Scientist: The target is a DUF3906 domain-containing protein from Sporolactobacillus, possibly just one domain of it: MDLYRFIVSTEEEEIPVVAAAESEEAAFRIADREIQHNFLKKPKITDIALIEKKTIRKTGAGYLIQARKSYE

The starting binder is an antibody Fv: VH: QVQLVQSGAEVKKPGASVKVSCKASGYTFTSKDANWMRQAPGQGLEWMGWIYATVDDITYADKFQGRVTFTLDTSISTAYMELSRLRSDDTAVYYCARRGFDEEERTRRDIWGQGTLVTVSS VL: DVVMTQSPLSLPVTLGQPASISCRSSQSLQFSEDRSMLHWYLQKPGQSPQLLIYEASNRASGVPDRFSGSGSGTDFTLKISRVEAEDVGVYYCMQRLYLPFTFGQGTKLEIK

Structure prediction before any mutation:
Amino acid sequence: MDLYRFIVSTEEEEIPVVAAAESEEAAFRIADREIQHNFLKKPKITDIALIEKKTIRKTGAGYLIQARKSYE
Amino acid sequence: QVQLVQSGAEVKKPGASVKVSCKASGYTFTSKDANWMRQAPGQGLEWMGWIYATVDDITYADKFQGRVTFTLDTSISTAYMELSRLRSDDTAVYYCARRGFDEEERTRRDIWGQGTLVTVSS
Amino acid sequence: DVVMTQSPLSLPVTLGQPASISCRSSQSLQFSEDRSMLHWYLQKPGQSPQLLIYEASNRASGVPDRFSGSGSGTDFTLKISRVEAEDVGVYYCMQRLYLPFTFGQGTKLEIK
């Protein structure tokens, strides 16, 4: 079991997604499904980008998700 | 018209470092990433890694971990790749690329820089 | 690392004839029923690579409809229905399911 971190790009935005899965195939499927199921209007996904993965050890695993910086 | 313009060719000795710049001009794509690839003379393409500006995040291919650093200066829309402890087998054309989306065709459109030749010779 | 194997490595073609390039991965690239994380690029002589096909079958912006991609799992094909002179170059497949992302060795298409 690994923890996967994605950036999913749509026509309008980039969305961080974290998934726990047994394989890359399962993790990508989870990322796609989570985007499709959590929007009132189904977004067009233009890319699913795997950024990193790490092993979920007995002590646990996690990723810090930071707010996006504002650009001027 | 969006372009990625890379810094000029460089000649380095083994053990040195090189820093390649990749400046975006024109309008910015909705995705603010930079991919780095290289291509040794007469060889195929090799992915080196990726930087995402919007979340200040970087992925290095394991082969380059510890020798490569990606940085981004958003104030001048420029991405940088620095490769240290150069060896003769680091001789290659280095490319930056950014993902994009064409709103009229509703499809992907990627933009690549022109390439930067780095020659490592004794 | 996932190994991407292309066939043929050299492809001489007569103008106006079809061409077909195969790409095989050492691991399945399919993550859903119809979606595989496999891309195709063309590098024309003296130029940077350009994206042709993303996710096995979707044409990128500006790519003519004579280019098509198919396949799933471990076996993928790029087809050109009628080769034109501007199609000369080296074709690469690339996978982006497993880190690190990897390319095939390339297929050089030439007009004979």
């Amino acid at each position: 079991m690994d923890l996967y971190r994605f950036i999913v790009s749509t026509e309008e935005e980039e969305i961080p997604v974290v998934a726990a899965a047994e394989s890359e195939e399962a993790a990508f499927r989870i990322a796609d499904r989570e985007i499709q199921h959590n929007f009132l209007k189904k977004p067009k996904i233009t890319d699913i980008a795997l950024i990193e993965k790490k092993t979920i050890r007995k002590t646990g695993a996690g990723y810090l998700i930071q707010a996006r910086k504002s650009y001027e | 018209q969006v372009q990625l313009v890379q810094s000029g060719a460089e000649v380095k000795k083994p053990g040195a470092s090189v820093k390649v710049s990749c400046k975006a001009s024109g309008y910015t794509f909705t995705s603010k990433d930079a991919n780095w690839m290289r291509q040794a003379p007469g060889q195929g393409l090799e992915w080196m890694g990726w930087i995402y500006a919007t979340v200040d995040d970087i992925t290095y291919a394991d082969k380059f971990q510890g020798r490569v650093t990606f940085t981004l200066d958003t104030s001048i829309s420029t991405a940088y790749m620095e490769l240290s402890r150069l060896r003769s087998d680091d001789t290659a054309v280095y490319y930056c690329a950014r993902r994009g989306f064409d709103e009229e065709e509703r499809t992907r459109r990627d933009i690549w820089g022109q390439g930067t030749l780095v020659t490592v010779s004794s | 690392d996932v190994v991407m194997t292309q066939s043929p490595l050299s492809l001489p073609v007569t103008l106006g004839q079809p061409a077909s390039i195969s790409c095989r991965s050492s691991q399945s690239l399919q993550f859903s029923e119809d979606r595989s994380m496999l891309h195709w690029y063309l590098q024309k002589p003296g130029q940077s690579p350009q994206l042709l096909i993303y996710e096995a079958s979707n044409r990128a912006s500006g790519v003519p409809d004579r280019f098509s991609g198919s396949g799933s799992g471990t076996d993928f094909t790029l087809k050109i229905s009628r080769v034109e002179a501007e199609d000369v170059g080296v074709y690469y497949c690339m996978q982006r399911l497993y880190l690190p992302f990897t390319f095939g060795q390339g297929t050089k298409l030439e007009i004979k």

How does it sit, numbering its heavy chain (HC) and light chain (LC) each sequentially?

Colleague: Mainly against a target strand. The target's Asp47 forms salt bridges with HC Arg99, HC Arg108 and LC Arg96, while HC Trp50, LC Leu99 and HC Tyr52 cover target Ala49, Leu50 and Ile51. LC Phe31 and Leu97 meet target Phe28 on a helix. All structures and outcomes here are computed, not measured.

Scientist: HC Asp56, in CDR-H2, has no steady target contact. Summarise what phenylalanine in its place means for binding.

Colleague: Predicted binding is essentially unaltered. The ring finds no lasting partner either, and the starting design stays.

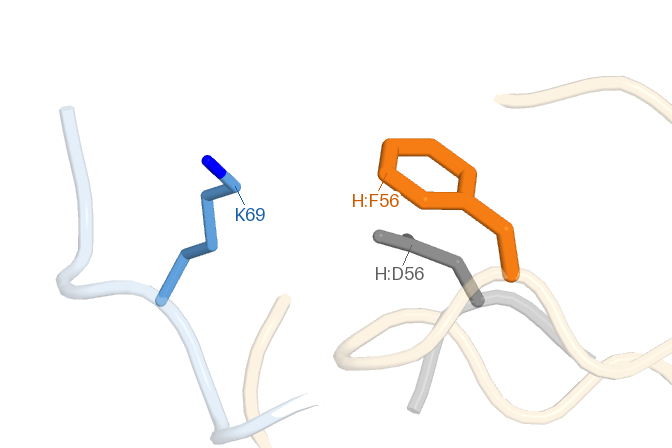
Phenylalanine in place of HC Asp56 is shown with target Lys69, with the old side chain gray, the new one orange and the target blue. The close-ups each come from a single predicted structure, whose polar contacts are dashed; the description keeps to bonds found in a majority of the models.

Scientist: LC Arg96, in CDR-L3, pairs with target Asp47. Might a design with threonine there bind more poorly?

Colleague: Yes, much poorer binding is expected, and no reliable pose emerges. Short, neutral threonine cannot replace the salt bridge, which this design may depend on.

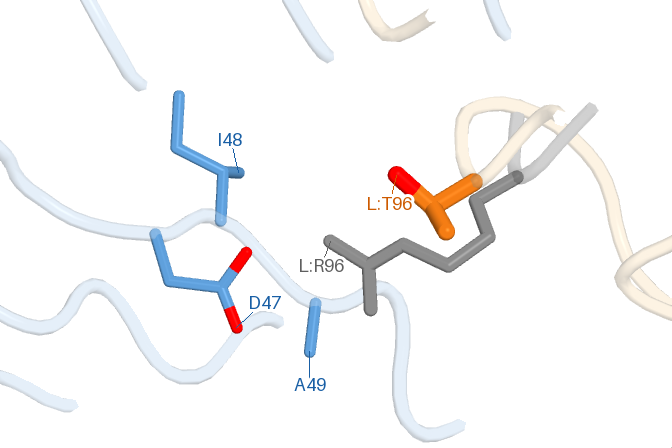
Threonine in place of LC Arg96 is shown with target Asp47, Ile48 and Ala49.

Scientist: HC Glu103, in CDR-H3, makes no consistent target contact. What happens if we go with lysine?

Colleague: Predicted binding improves, making this the best design so far. The lysine has no steady contact either, though HC Tyr52 gains a hydrogen bond to target Glu14. Reversing the charge may suit this acidic part of the target.

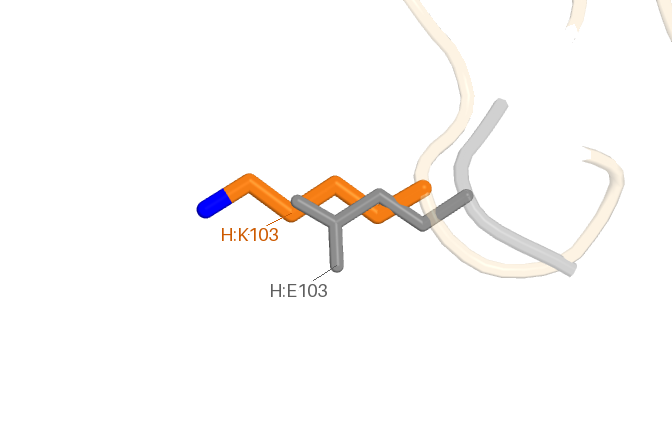
Lysine replaces HC Glu103, with no target residue close enough to draw.

Scientist: LC Phe31, in CDR-L1, rests against target Glu25, Phe28 and Ile48. LC Tyr98, in CDR-L3, touches target Glu24 and hydrogen-bonds to Glu25. How does arginine in place of Phe31, with asparagine in place of Tyr98, stack up against the best design so far?

Colleague: Far behind it in predicted binding, with no dependable pose. Losing two rings probably strips packing from the target helix, but neither mutation can be blamed individually.

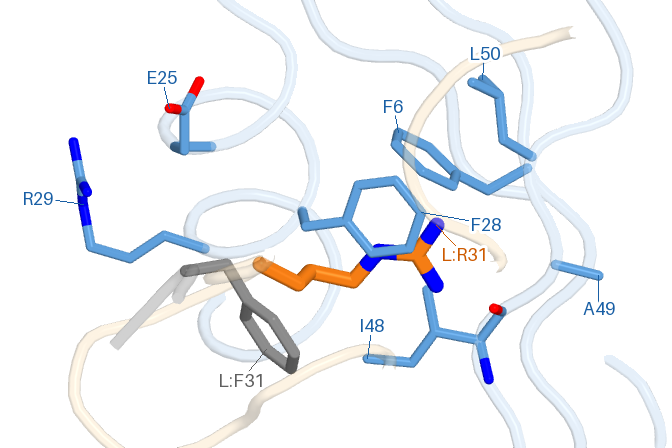
Arginine in place of LC Phe31 is overlaid on the earlier pose, with target residues including Glu25, Phe28 and Ile48.

Scientist: HC Thr30, in CDR-H1, lacks a steady contact, while HC Arg99, in CDR-H3, bridges to target Glu14 and Asp47. Any penalty from asparagine in place of Thr30 plus lysine in place of Arg99?

Colleague: Yes, a large predicted penalty, and the placement becomes uncertain. Lysine keeps the charge but may not span two carboxylates as arginine can. The asparagine could also contribute.

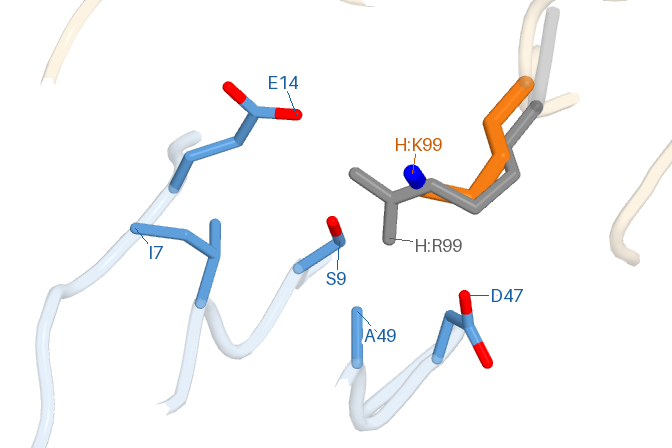
Lysine in place of HC Arg99 is overlaid on the earlier pose, with target residues including Glu14 and Asp47.

Scientist: With HC Lys103 carried forward, HC Asp56 grazes target Arg5. Suppose phenylalanine replaced that aspartate now. Would this become a poorer binder?

Colleague: Yes, a far poorer one by prediction, without a trustworthy pose. The same mutation is neutral in the starting design, and so faint a contact hardly explains the difference.

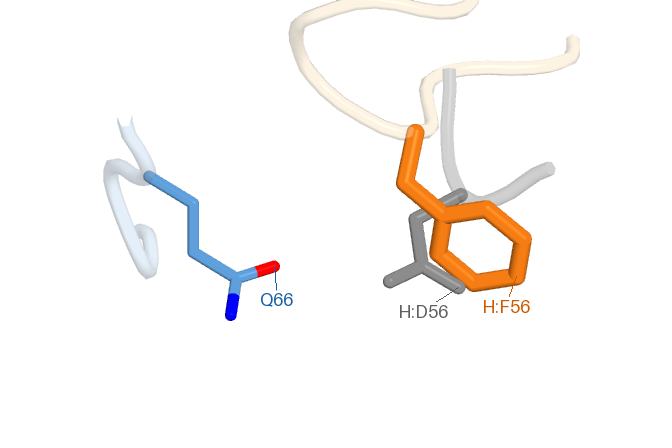
Phenylalanine in place of HC Asp56 is overlaid on the earlier pose, with target Gln66.

Scientist: LC Gln30, in CDR-L1, just brushes target Glu25. Sum up the effect of valine there.

Colleague: Greatly reduced binding is predicted, with no settled pose. The contacts don't account for it, though a branched side chain might distort the loop carrying LC Phe31.

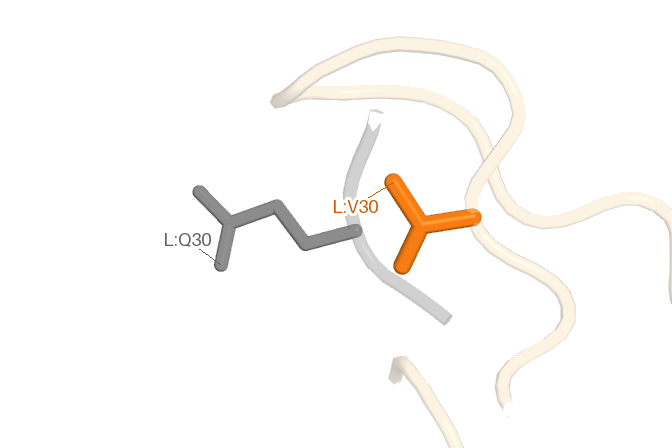
Valine replaces LC Gln30, with no target residue near enough to show.

Scientist: LC Leu99, in CDR-L3, lies against target Leu50. Should we expect poorer binding with asparagine?

Colleague: Yes, far poorer binding is expected, and the pose is unresolved. A polar amide is probably a bad match for this hydrophobic stretch of strand.

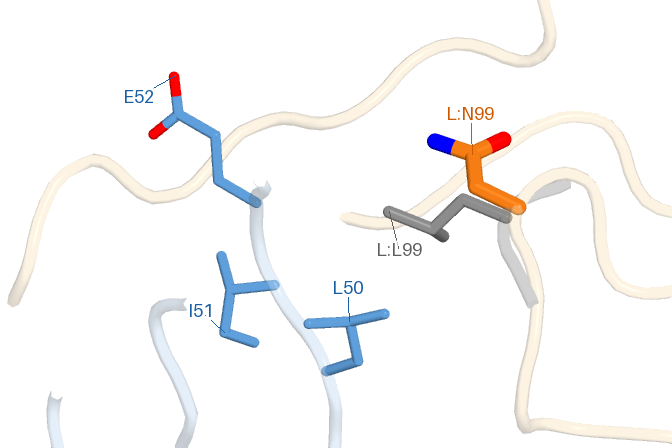
Asparagine in place of LC Leu99 is overlaid on the earlier pose, with target Leu50, Ile51 and Glu52.

Scientist: LC Tyr54, in the framework, skims target Thr46. What happens with arginine there, plus isoleucine in place of LC Leu99, beside target Leu50?

Colleague: Modelled binding gets much weaker, with no convincing placement. Isoleucine stays hydrophobic, so the framework change may be responsible, but this design doesn't separate the two.

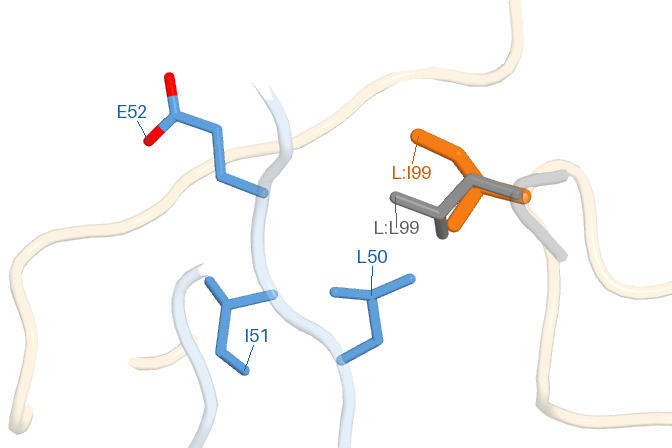
Isoleucine in place of LC Leu99 is overlaid on the earlier pose, with target Leu50, Ile51 and Glu52.

Scientist: HC Asp56 still grazes target Arg5, and LC Arg96 pairs with target Asp47. How does phenylalanine in place of Asp56, with threonine in place of Arg96, compare with the best design so far?

Colleague: Far ahead in predicted binding, so both join HC Lys103. The pose shifts. HC Phe56 lies against target Gln66, Ala67 and Arg68, while LC Thr96 lightly touches target Asp47, Ile48 and Ala49. HC Trp50 and Asp57 gain packing against target Ile7, and HC Val55 against target Glu14. Hydrogen bonds from HC Tyr52 to target Glu14 and from HC Thr59 to the target's Ile51 backbone disappear, as does HC Arg106's salt bridge with target Glu11.

Neither mutation helps alone, although threonine alone appears only without HC Lys103. Plausibly, removing the long arginine permits a new seating that the phenylalanine stabilises.

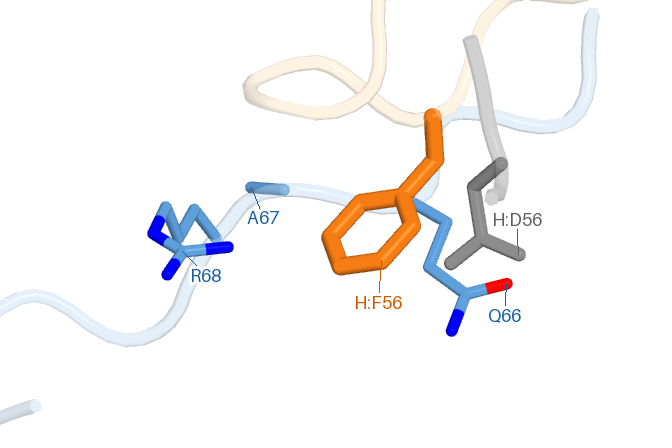
Phenylalanine in place of HC Asp56 is shown with target Gln66, Ala67 and Arg68, the old binder overlaid on the new pose.

Scientist: LC Leu97, in CDR-L3, now touches target Phe28 and shares a backbone hydrogen bond with target Leu50. Any penalty from valine?

Colleague: Yes, a heavy one is predicted, and the pose is in doubt. Shorter valine may fail to reach the ring while the backbone stays paired with the strand.

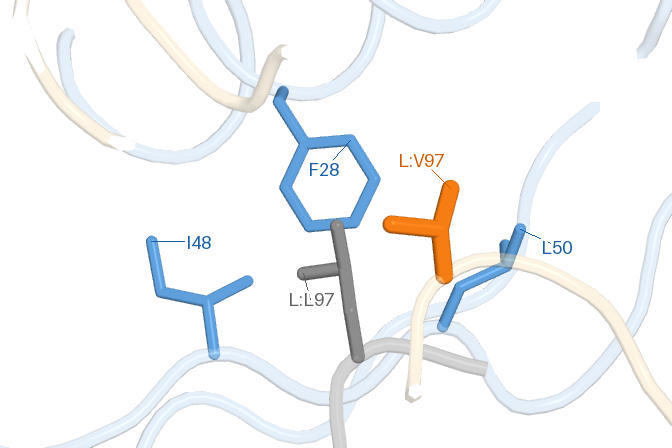
Valine in place of LC Leu97 is shown with target Phe28, Ile48 and Leu50.

Scientist: HC Asp57, in CDR-H2, forms a salt bridge with target Arg5 and contacts Ile7. Suppose phenylalanine were there. Would binding suffer?

Colleague: Yes, severely, according to the prediction, which offers no firm pose. The ring would forfeit the charge pairing and may crowd the strand.

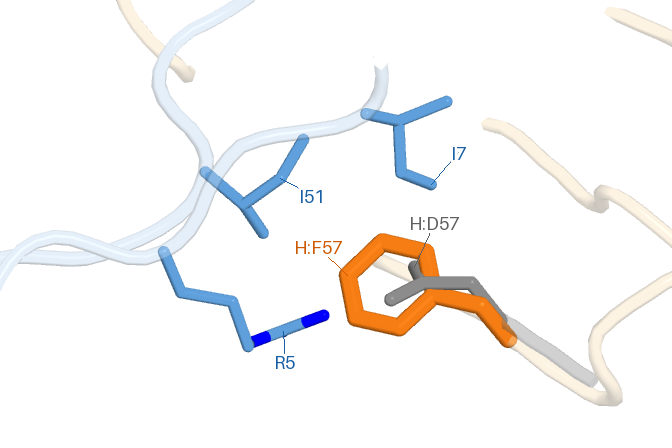
Phenylalanine in place of HC Asp57 is overlaid on the earlier pose, with target Arg5, Ile7 and Ile51.

Scientist: HC Val55, in the same loop, nestles against target Glu14 and Pro16. Summarise the consequence of histidine there.

Colleague: Sharply reduced computed binding, with no clear placement. A larger, more polar ring probably fits badly where compact valine sits.

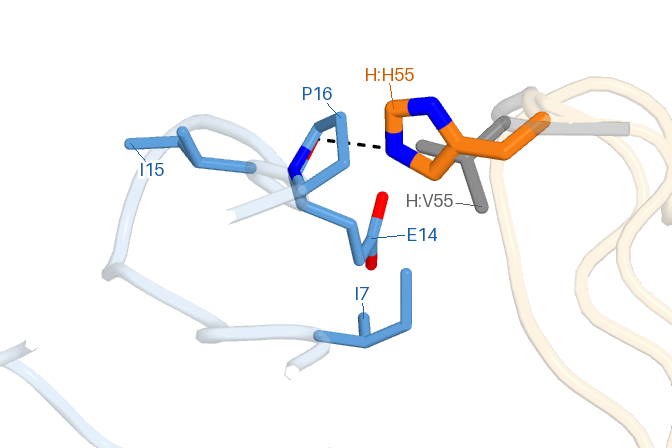
Histidine in place of HC Val55 is shown with target Ile7, Glu14, Ile15 and Pro16.

Scientist: LC Leu99 now shares a backbone hydrogen bond with target Leu50 and leans on Ile51. Might valine there bind more poorly?

Colleague: No; it should bind better, and it is carried forward. Both contacts persist, so they don't explain the gain. Valine's preference for extended backbones may steady the pairing with the target strand.

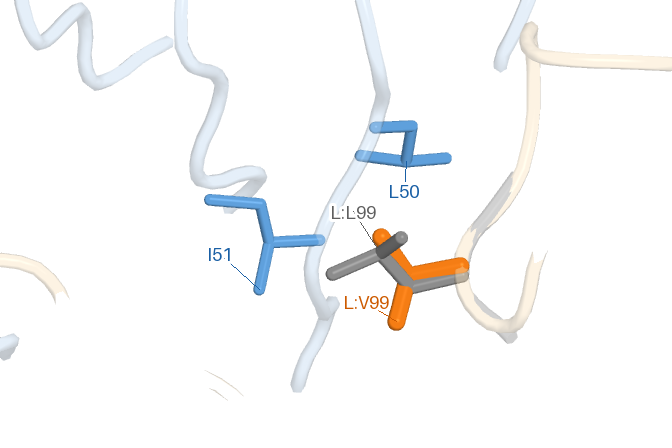
Valine in place of LC Leu99 is shown with target Leu50 and Ile51.

Scientist: HC Arg99 retains its salt bridge with target Asp47. What happens if we go with valine there?

Colleague: Predicted binding gets much weaker. The pose shifts, and the valine only brushes target Thr46. Losing the positive partner for Asp47 is the likely cause.

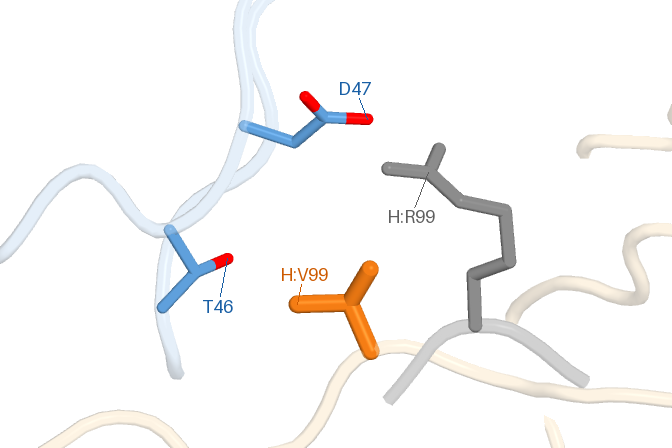
Valine in place of HC Arg99 is shown with target Thr46 and Asp47.

Scientist: Which design is best overall?

Colleague: The one combining HC Phe56, HC Lys103, LC Thr96 and LC Val99: VH: QVQLVQSGAEVKKPGASVKVSCKASGYTFTSKDANWMRQAPGQGLEWMGWIYATVFDITYADKFQGRVTFTLDTSISTAYMELSRLRSDDTAVYYCARRGFDKEERTRRDIWGQGTLVTVSS VL: DVVMTQSPLSLPVTLGQPASISCRSSQSLQFSEDRSMLHWYLQKPGQSPQLLIYEASNRASGVPDRFSGSGSGTDFTLKISRVEAEDVGVYYCMQTLYVPFTFGQGTKLEIK

It is predicted to bind far better than the start, with a confidently modelled interface. Here HC Phe56 rests on target Tyr71, and HC Lys103 touches target Glu11 and forms a salt bridge with Glu12.

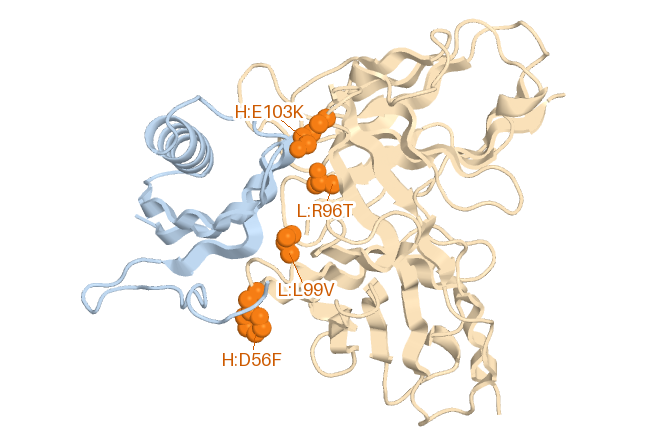
The whole final complex shows the target in pale blue, the binder in pale orange and the side chains that differ from the start as orange spheres.

Scientist: So what does this target want from a binder?

Colleague: The predictions favor complementary charges around a hydrophobic centre. That means arginine at HC 99 for target Asp47, positive HC Lys103 and Arg106 for the target's Glu11 and Glu12 loop, and negative HC Asp57 for target Arg5. HC Trp50 covers target Ile7, Ala49 and Ile51. LC Leu97 and Val99 pair with the backbone of target Leu50, while aromatic LC Phe31 and Tyr98 flank target Phe28. Compact valine suits HC 55, and HC Phe56 and LC Thr96 are favored as a pair.

They disfavor bulky rings at HC 55 or 57, valine at HC 99, LC 30 or LC 97, polar asparagine at LC 99, and removing both LC rings from the target helix.